Designing a nanobody against a DUF2442 domain-containing protein

The target is a DUF2442 domain-containing protein from Eubacteriales: MKIRMVGTHWEGDDLSGIFLDITFSNEQTVLLPLTEKAHDLAFTELLEDDRICRPKTDGDRVYWVGGPSLSCAEILQMVRGNSG

The starting nanobody, numbered sequentially along its chain: QVQLVESGGGLAKPGGSLRLSCVATGTIFSRTIAGWYRQAPGKDRELVAEISPGGTPKYADSVKGRFTISRDDAKNAVYLQMSDLKSEDTAVYYCNIDDFGRIGGTKYAHDYWGQGTRVTVSS

The predicted pose of the binder on its target:
Amino acid sequence: MKIRMVGTHWEGDDLSGIFLDITFSNEQTVLLPLTEKAHDLAFTELLEDDRICRPKTDGDRVYWVGGPSLSCAEILQMVRGNSG
Amino acid sequence: QVQLVESGGGLAKPGGSLRLSCVATGTIFSRTIAGWYRQAPGKDRELVAEISPGGTPKYADSVKGRFTISRDDAKNAVYLQMSDLKSEDTAVYYCNIDDFGRIGGTKYAHDYWGQGTRVTVSS
Repeated sequence: MKIRMVGTHWEGDDLSGIFLDITFSNEQTVLLPLTEKAHDLAFTELLEDDRICRPKTDGDRVYWVGGPSLSCAEILQMVRGNSG
Repeated sequence: QVQLVESGGGLAKPGGSLRLSCVATGTIFSRTIAGWYRQAPGKDRELVAEISPGGTPKYADSVKGRFTISRDDAKNAVYLQMSDLKSEDTAVYYCNIDDFGRIGGTKYAHDYWGQGTRVTVSS
């Protein structure tokens, strides 16, 4: 299963209101909150330049140019709310 | 719905030139960041060039001085003039836009891709 499109939705100006809107190749859509990444410097650095609003996909992952990435497996685990 | 159509790819010799074109429909193109990415077999997709709504370009170090990005908002188009082509430029080139908007108090951004156009540089 591949990622076809990614976008962001946000309310306010910090990570607590930011979600990735991910569409997969089977047209299923996932809304992934980024609140789990509030303690990850690679993600918090994206807020300083509004780079968090520019995720990209190559089909196998969501990534930020010059920044972190999230694989399909990581995205699905985060959506399912693994025991953490 | 947003659609991106690339053209201009093909076969070139080292030192040659190609011009890639991408036409967008279904968006307010003038507000987007538009650009070109490329992916060689077995490698990650990488930024080649992008151009802001204000017309400011940004280039990967590997293409600076050889490639020029431009936009024509009246035609909903972004272009990549590729000069002094090298074998390492061989890849599928993808048009990309980031479309930004606001619905009430909620901001959004969406990332859209074309299907790609192949560029092959070989002797």

All structures and binding effects described here are predicted by computation, and none has been measured.

1. Each design is compared with the parent sequence, the best so far, which at first is the starting nanobody. The first mutation is I to R at position 33, in CDR1, where the isoleucine rests against target R54. The design is predicted to bind far worse, and the parent is kept. No reliable pose emerges, so the reason must be inferred: arginine probably brings a positive charge up against R54 while removing a nonpolar contact.

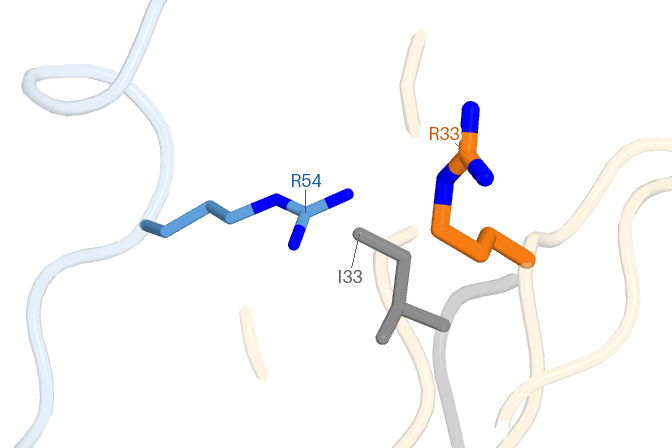
I to R at position 33, with the old side chain in gray, the new one in orange and target R54 in blue. In every panel, a dashed line is a polar contact in that particular model; the text counts only contacts that most of the models share.

2. The mutation is S to T at position 52, a CDR2 residue with no consistent contact with the target. It is predicted to be tolerated, with no real gain, and is not carried forward. Threonine makes no lasting contact either, so its extra methyl group probably has little to interact with.

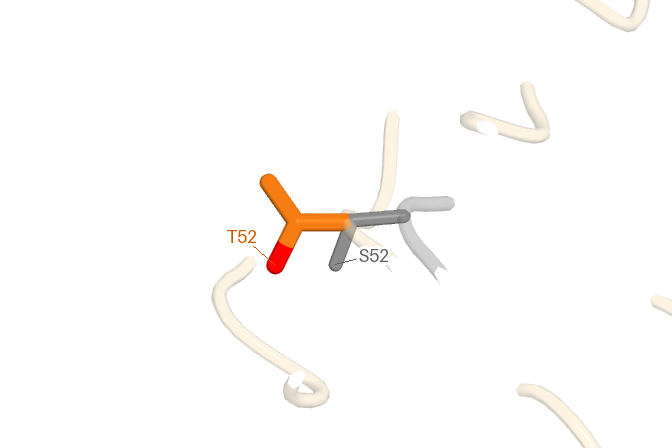
S to T at position 52, with no target residue near enough to be drawn.

3. This design changes F to H at position 100, in CDR3, where the phenyl ring lies against target C53 and R54. It ranks lower than the parent, and F100 stays. The variant cannot be placed on the target with confidence. Histidine is smaller and more polar than phenylalanine, and this site may prefer a hydrophobic side chain.

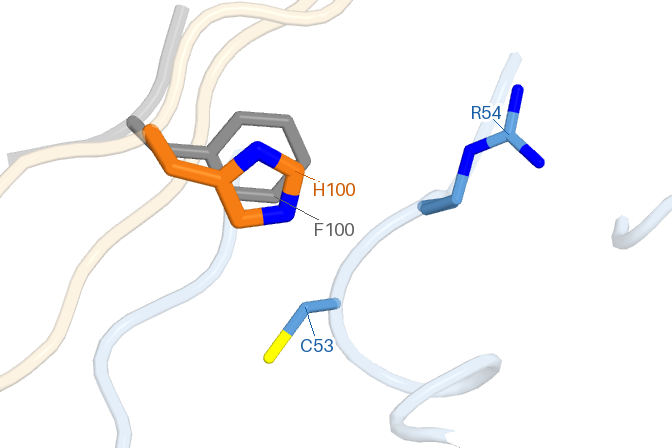
F to H at position 100, beside target C53 and R54.

4. Next comes Y to D at position 108, in CDR3, where the tyrosine only grazes target T8 and H9. Predicted affinity is essentially unchanged, and the parent keeps its tyrosine. The aspartate forms a hydrogen bond with target H9, which binder T106 now also touches, but binder H110 loses contact with target G7, as does binder Y112 with target M5. These gains and losses may roughly cancel.

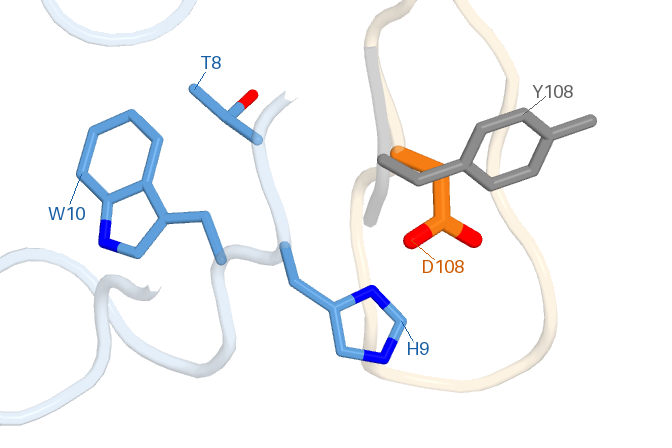
Y to D at position 108, with target T8, H9 and W10.

5. The mutation is D to S at position 98, a CDR3 aspartate that forms salt bridges with target R54 and K56. It is predicted to be damaging and is dropped. There is no dependable model of the new complex, but a short, neutral serine cannot form salt bridges. The likely cost is the loss of a negative charge that complements both basic residues at once.

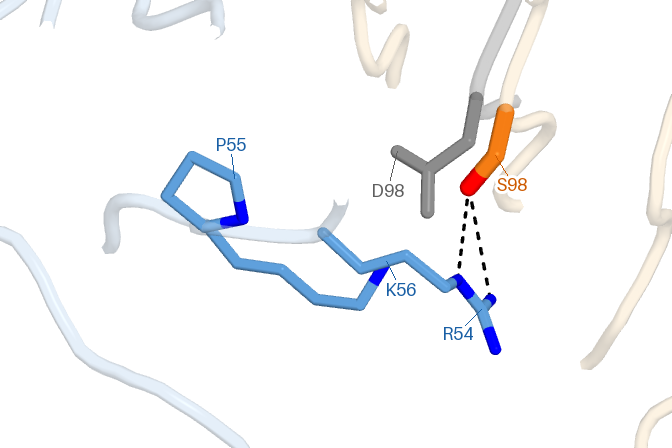
D to S at position 98, near target R54, P55 and K56.

6. This design changes D to W at position 111, in CDR3. The aspartate lies against target K56 and forms a salt bridge with it, while its backbone hydrogen-bonds to the backbone of target V6. Predicted affinity falls sharply, so D111 remains. The variant has no trustworthy pose. Tryptophan removes the charge that pairs with K56, and its bulk may also disturb the adjacent backbone pairing.

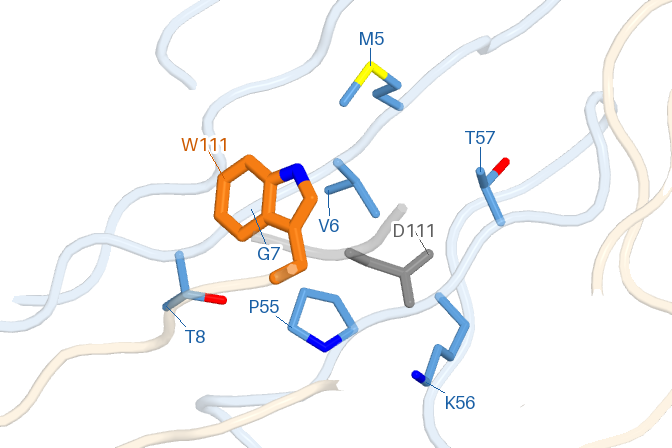
D to W at position 111, with target M5 to T8 and P55 to T57.

7. The mutation is I to T at position 33, again replacing the isoleucine that leans on target R54. The design is predicted to bind worse and is set aside. How it would sit on the target is uncertain. Threonine keeps the branched shape of isoleucine but is shorter and more polar, which suggests that nonpolar contact with R54 matters even when no charge repulsion is introduced.

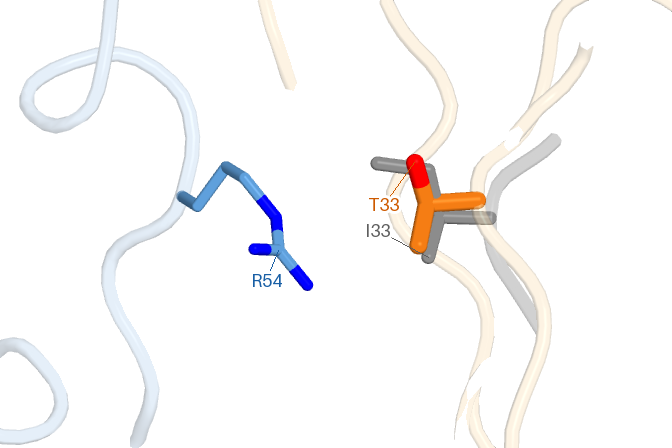
I to T at position 33, next to target R54.

8. Here the change is D to L at position 111, where the aspartate pairs with target K56 through its charge and with target V6 through its backbone. The design ranks far lower, and the parent stands. No binding mode is predicted with confidence. Leucine is much smaller than tryptophan yet is also very damaging, so the likelier common cause is the replacement of a carboxylate with a hydrophobic group beside K56.

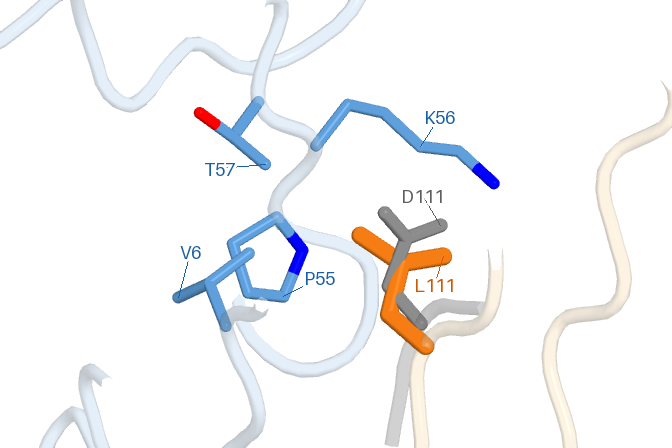
D to L at position 111, laid onto the parent's pose, with target V6, P55, K56 and T57.

9. The mutation is H to Y at position 110, in CDR3, where the histidine sits over target G7. It is predicted to be advantageous, and this design becomes the parent sequence. Tyrosine keeps the G7 contact and also reaches target H9 and D21, forming hydrogen bonds with both. Glycine has no side chain and leaves room on the face of a strand, so a longer residue can probably span that space to polar partners beyond it.

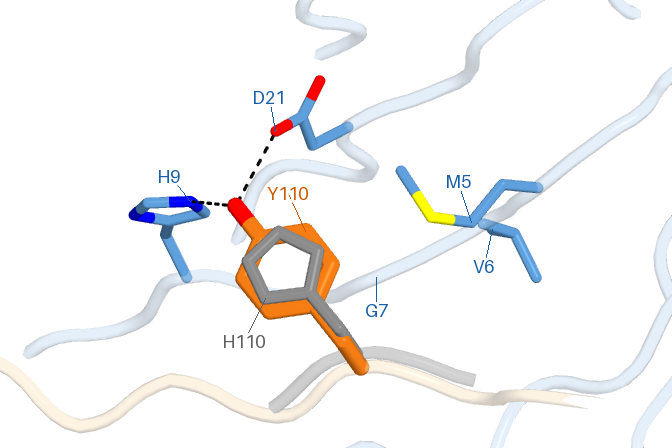
H to Y at position 110, with target M5, V6, G7, H9 and D21.

10. This design changes A to I at position 109, in CDR3. The alanine touches target W10 and shares a backbone hydrogen bond with target T8. Predicted affinity rises sharply, and the new parent carries both I109 and Y110. Isoleucine preserves the backbone bond and contacts both W10 and C53 of the target, probably filling a hydrophobic space that alanine leaves partly empty. Elsewhere, binder F100 gains contact with W10, and binder G105 and K107 hydrogen-bond to the backbone of target G12, although binder Y110 loses its hydrogen bond to target H9. Some of the benefit may therefore come from the whole loop settling more closely against the target.

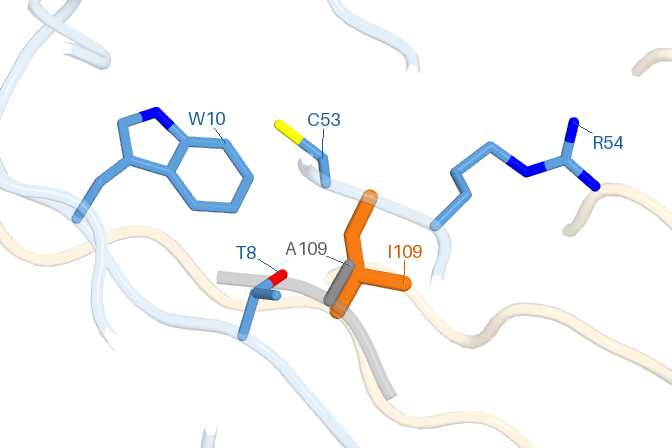
A to I at position 109, with target T8, W10, C53 and R54.

11. Next comes Y to R at position 110. In the current parent, the tyrosine lies across target M5, G7 and D21 and hydrogen-bonds to D21. The design ranks about level with the parent, so Y110 is retained. Arginine forms a salt bridge with D21 and a hydrogen bond to the backbone of target T8. These polar interactions appear to make up for the lost ring contacts, suggesting that different long side chains can serve here if they engage D21.

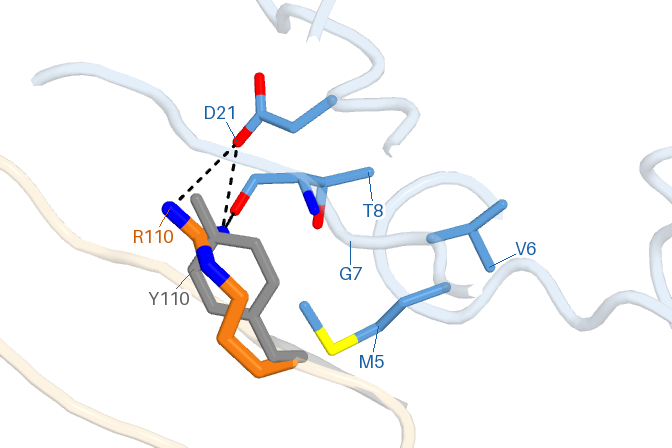
Y to R at position 110, with target M5 to T8 and D21.

12. The mutation is N to T at position 96, at the base of CDR3, where the asparagine both touches and hydrogen-bonds to target K56. The design is predicted to bind worse, and N96 is kept. Threonine makes no persistent contact with the target, and binder W113 loses its hydrogen bond to the backbone of target T57. The shorter, branched side chain probably cannot reproduce the fit of the amide against K56.

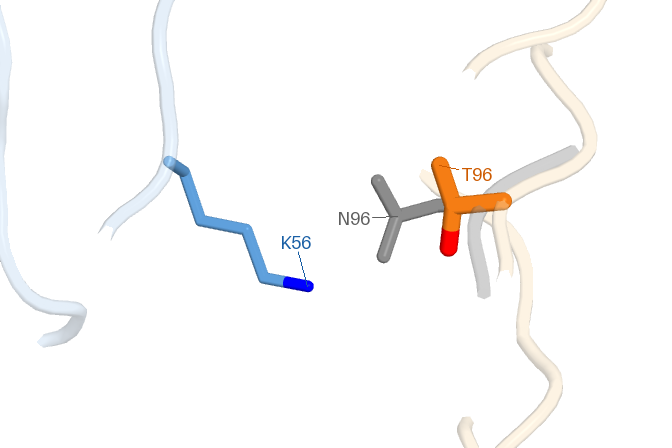
N to T at position 96, beside target K56.

13. This design changes F to L at position 100, whose ring contacts target W10 in the current parent. The mutation is predicted to be tolerated, but brings no advantage and is not adopted. Leucine has no stable contact with the target, so the ring's contact with W10 seems dispensable. The earlier cost of histidine may reflect its polarity more than its size, although that mutation was made in a different parent.

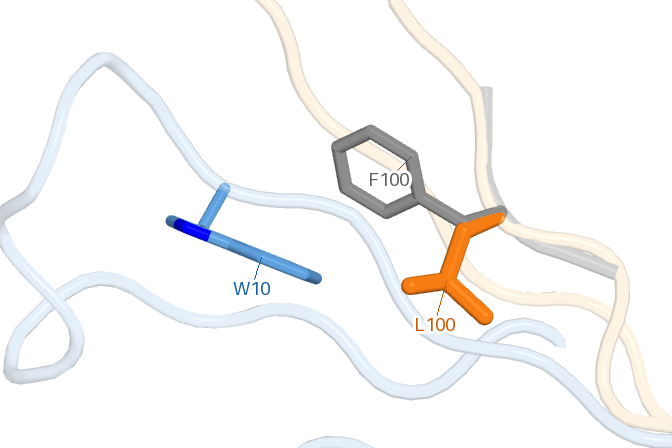
F to L at position 100, near target W10.

14. Here the change is Y to P at position 112, a CDR3 tyrosine that rests on target M5. It is predicted to be severely damaging, and the tyrosine stays. The complex cannot be modelled reliably. Besides removing the aromatic ring, proline restricts the backbone and lacks an amide hydrogen, so it may distort the neighbouring stretch that pairs with the target strand. This design cannot separate the side-chain effect from the backbone effect.

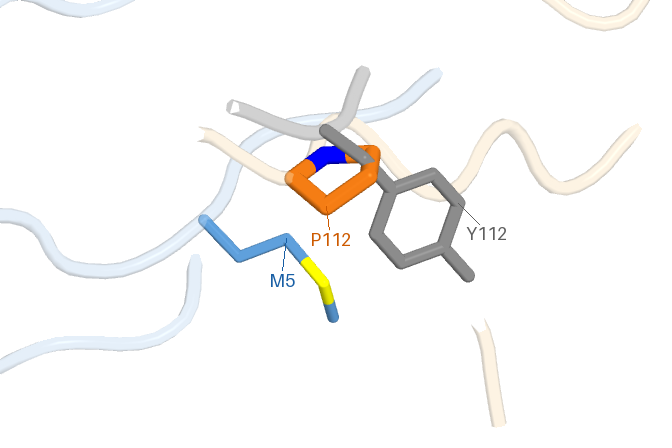
Y to P at position 112, laid onto the parent's pose, with target M5.

15. The mutation is I to D at position 33, where the isoleucine still lies against target R54. Predicted affinity falls, and the parent is unchanged. The aspartate does form a salt bridge with R54, but binder D98 loses its close packing against that arginine. Binder E50 and D98 already pair with R54, so another acid may add little while crowding like charges together. Taken with arginine and threonine, this result points to a need for nonpolar surface at position 33.

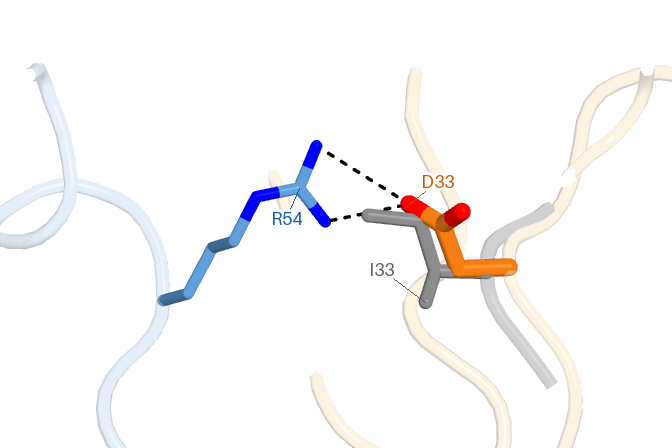
I to D at position 33, alongside target R54.

16. This design changes N to S at position 96, replacing the asparagine that sits against target K56 and hydrogen-bonds to it. It ranks lower and is not kept. Serine retains a hydrogen bond to K56 but no longer fits snugly against it, and packing is also lost between binder D98 and target R54 and between binder F100 and target W10. Since both serine and threonine fall short, a hydrogen bond alone seems insufficient, and the length and shape of asparagine probably matter too.

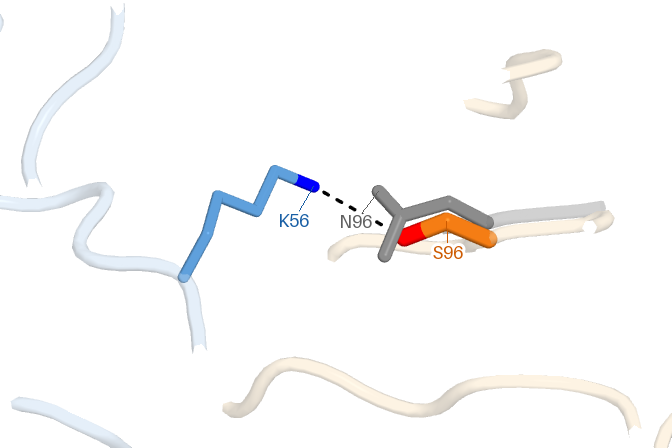
N to S at position 96, next to target K56.

The best design overall combines H to Y at position 110 with A to I at position 109. It ranks far higher than the starting nanobody, and its interface is predicted with confidence.

Final sequence: QVQLVESGGGLAKPGGSLRLSCVATGTIFSRTIAGWYRQAPGKDRELVAEISPGGTPKYADSVKGRFTISRDDAKNAVYLQMSDLKSEDTAVYYCNIDDFGRIGGTKYIYDYWGQGTRVTVSS

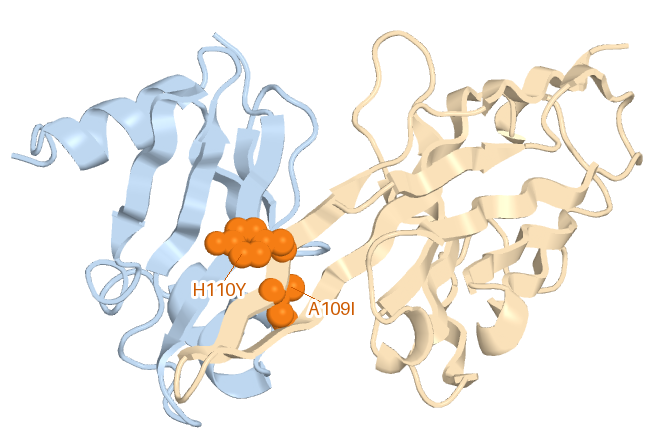
The whole final complex, with the target in pale blue, the binder in pale orange and the side chains that differ from the start as orange spheres.

Against this target, the predictions favor a binder whose CDR3 runs along the strand from M5 to E11 and into the following loop. Binder D111, I109, K107 and G105 pair backbone to backbone with target V6, T8, W10 and G12, respectively. Along this stretch, position 109 is best served by a substantial hydrophobic side chain, such as isoleucine, against target W10 and C53. Position 110 favors a long side chain that can bond to target D21, with tyrosine and arginine ranking alike.

The predictions also favor a close match to the target's basic residues, R54 and K56. That means aspartate at binder positions 98 and 111, asparagine at 96 and nonpolar isoleucine at 33. In the model, binder E50 also pairs with R54, and the framework residues Y37 and W113 lie against K56, though these positions were not varied.

Positions 52 and 108 each accept the one substitution tried, and position 100 accepts leucine, all without predicted gain. The changes to avoid are hydrophobic replacements for D111, loss of the charge at 98, charged or small polar residues at 33, shorter side chains at 96, proline at 112 and probably histidine at 100. A new salt bridge or hydrogen bond does not by itself raise predicted affinity, because it must outweigh the contacts given up to make it.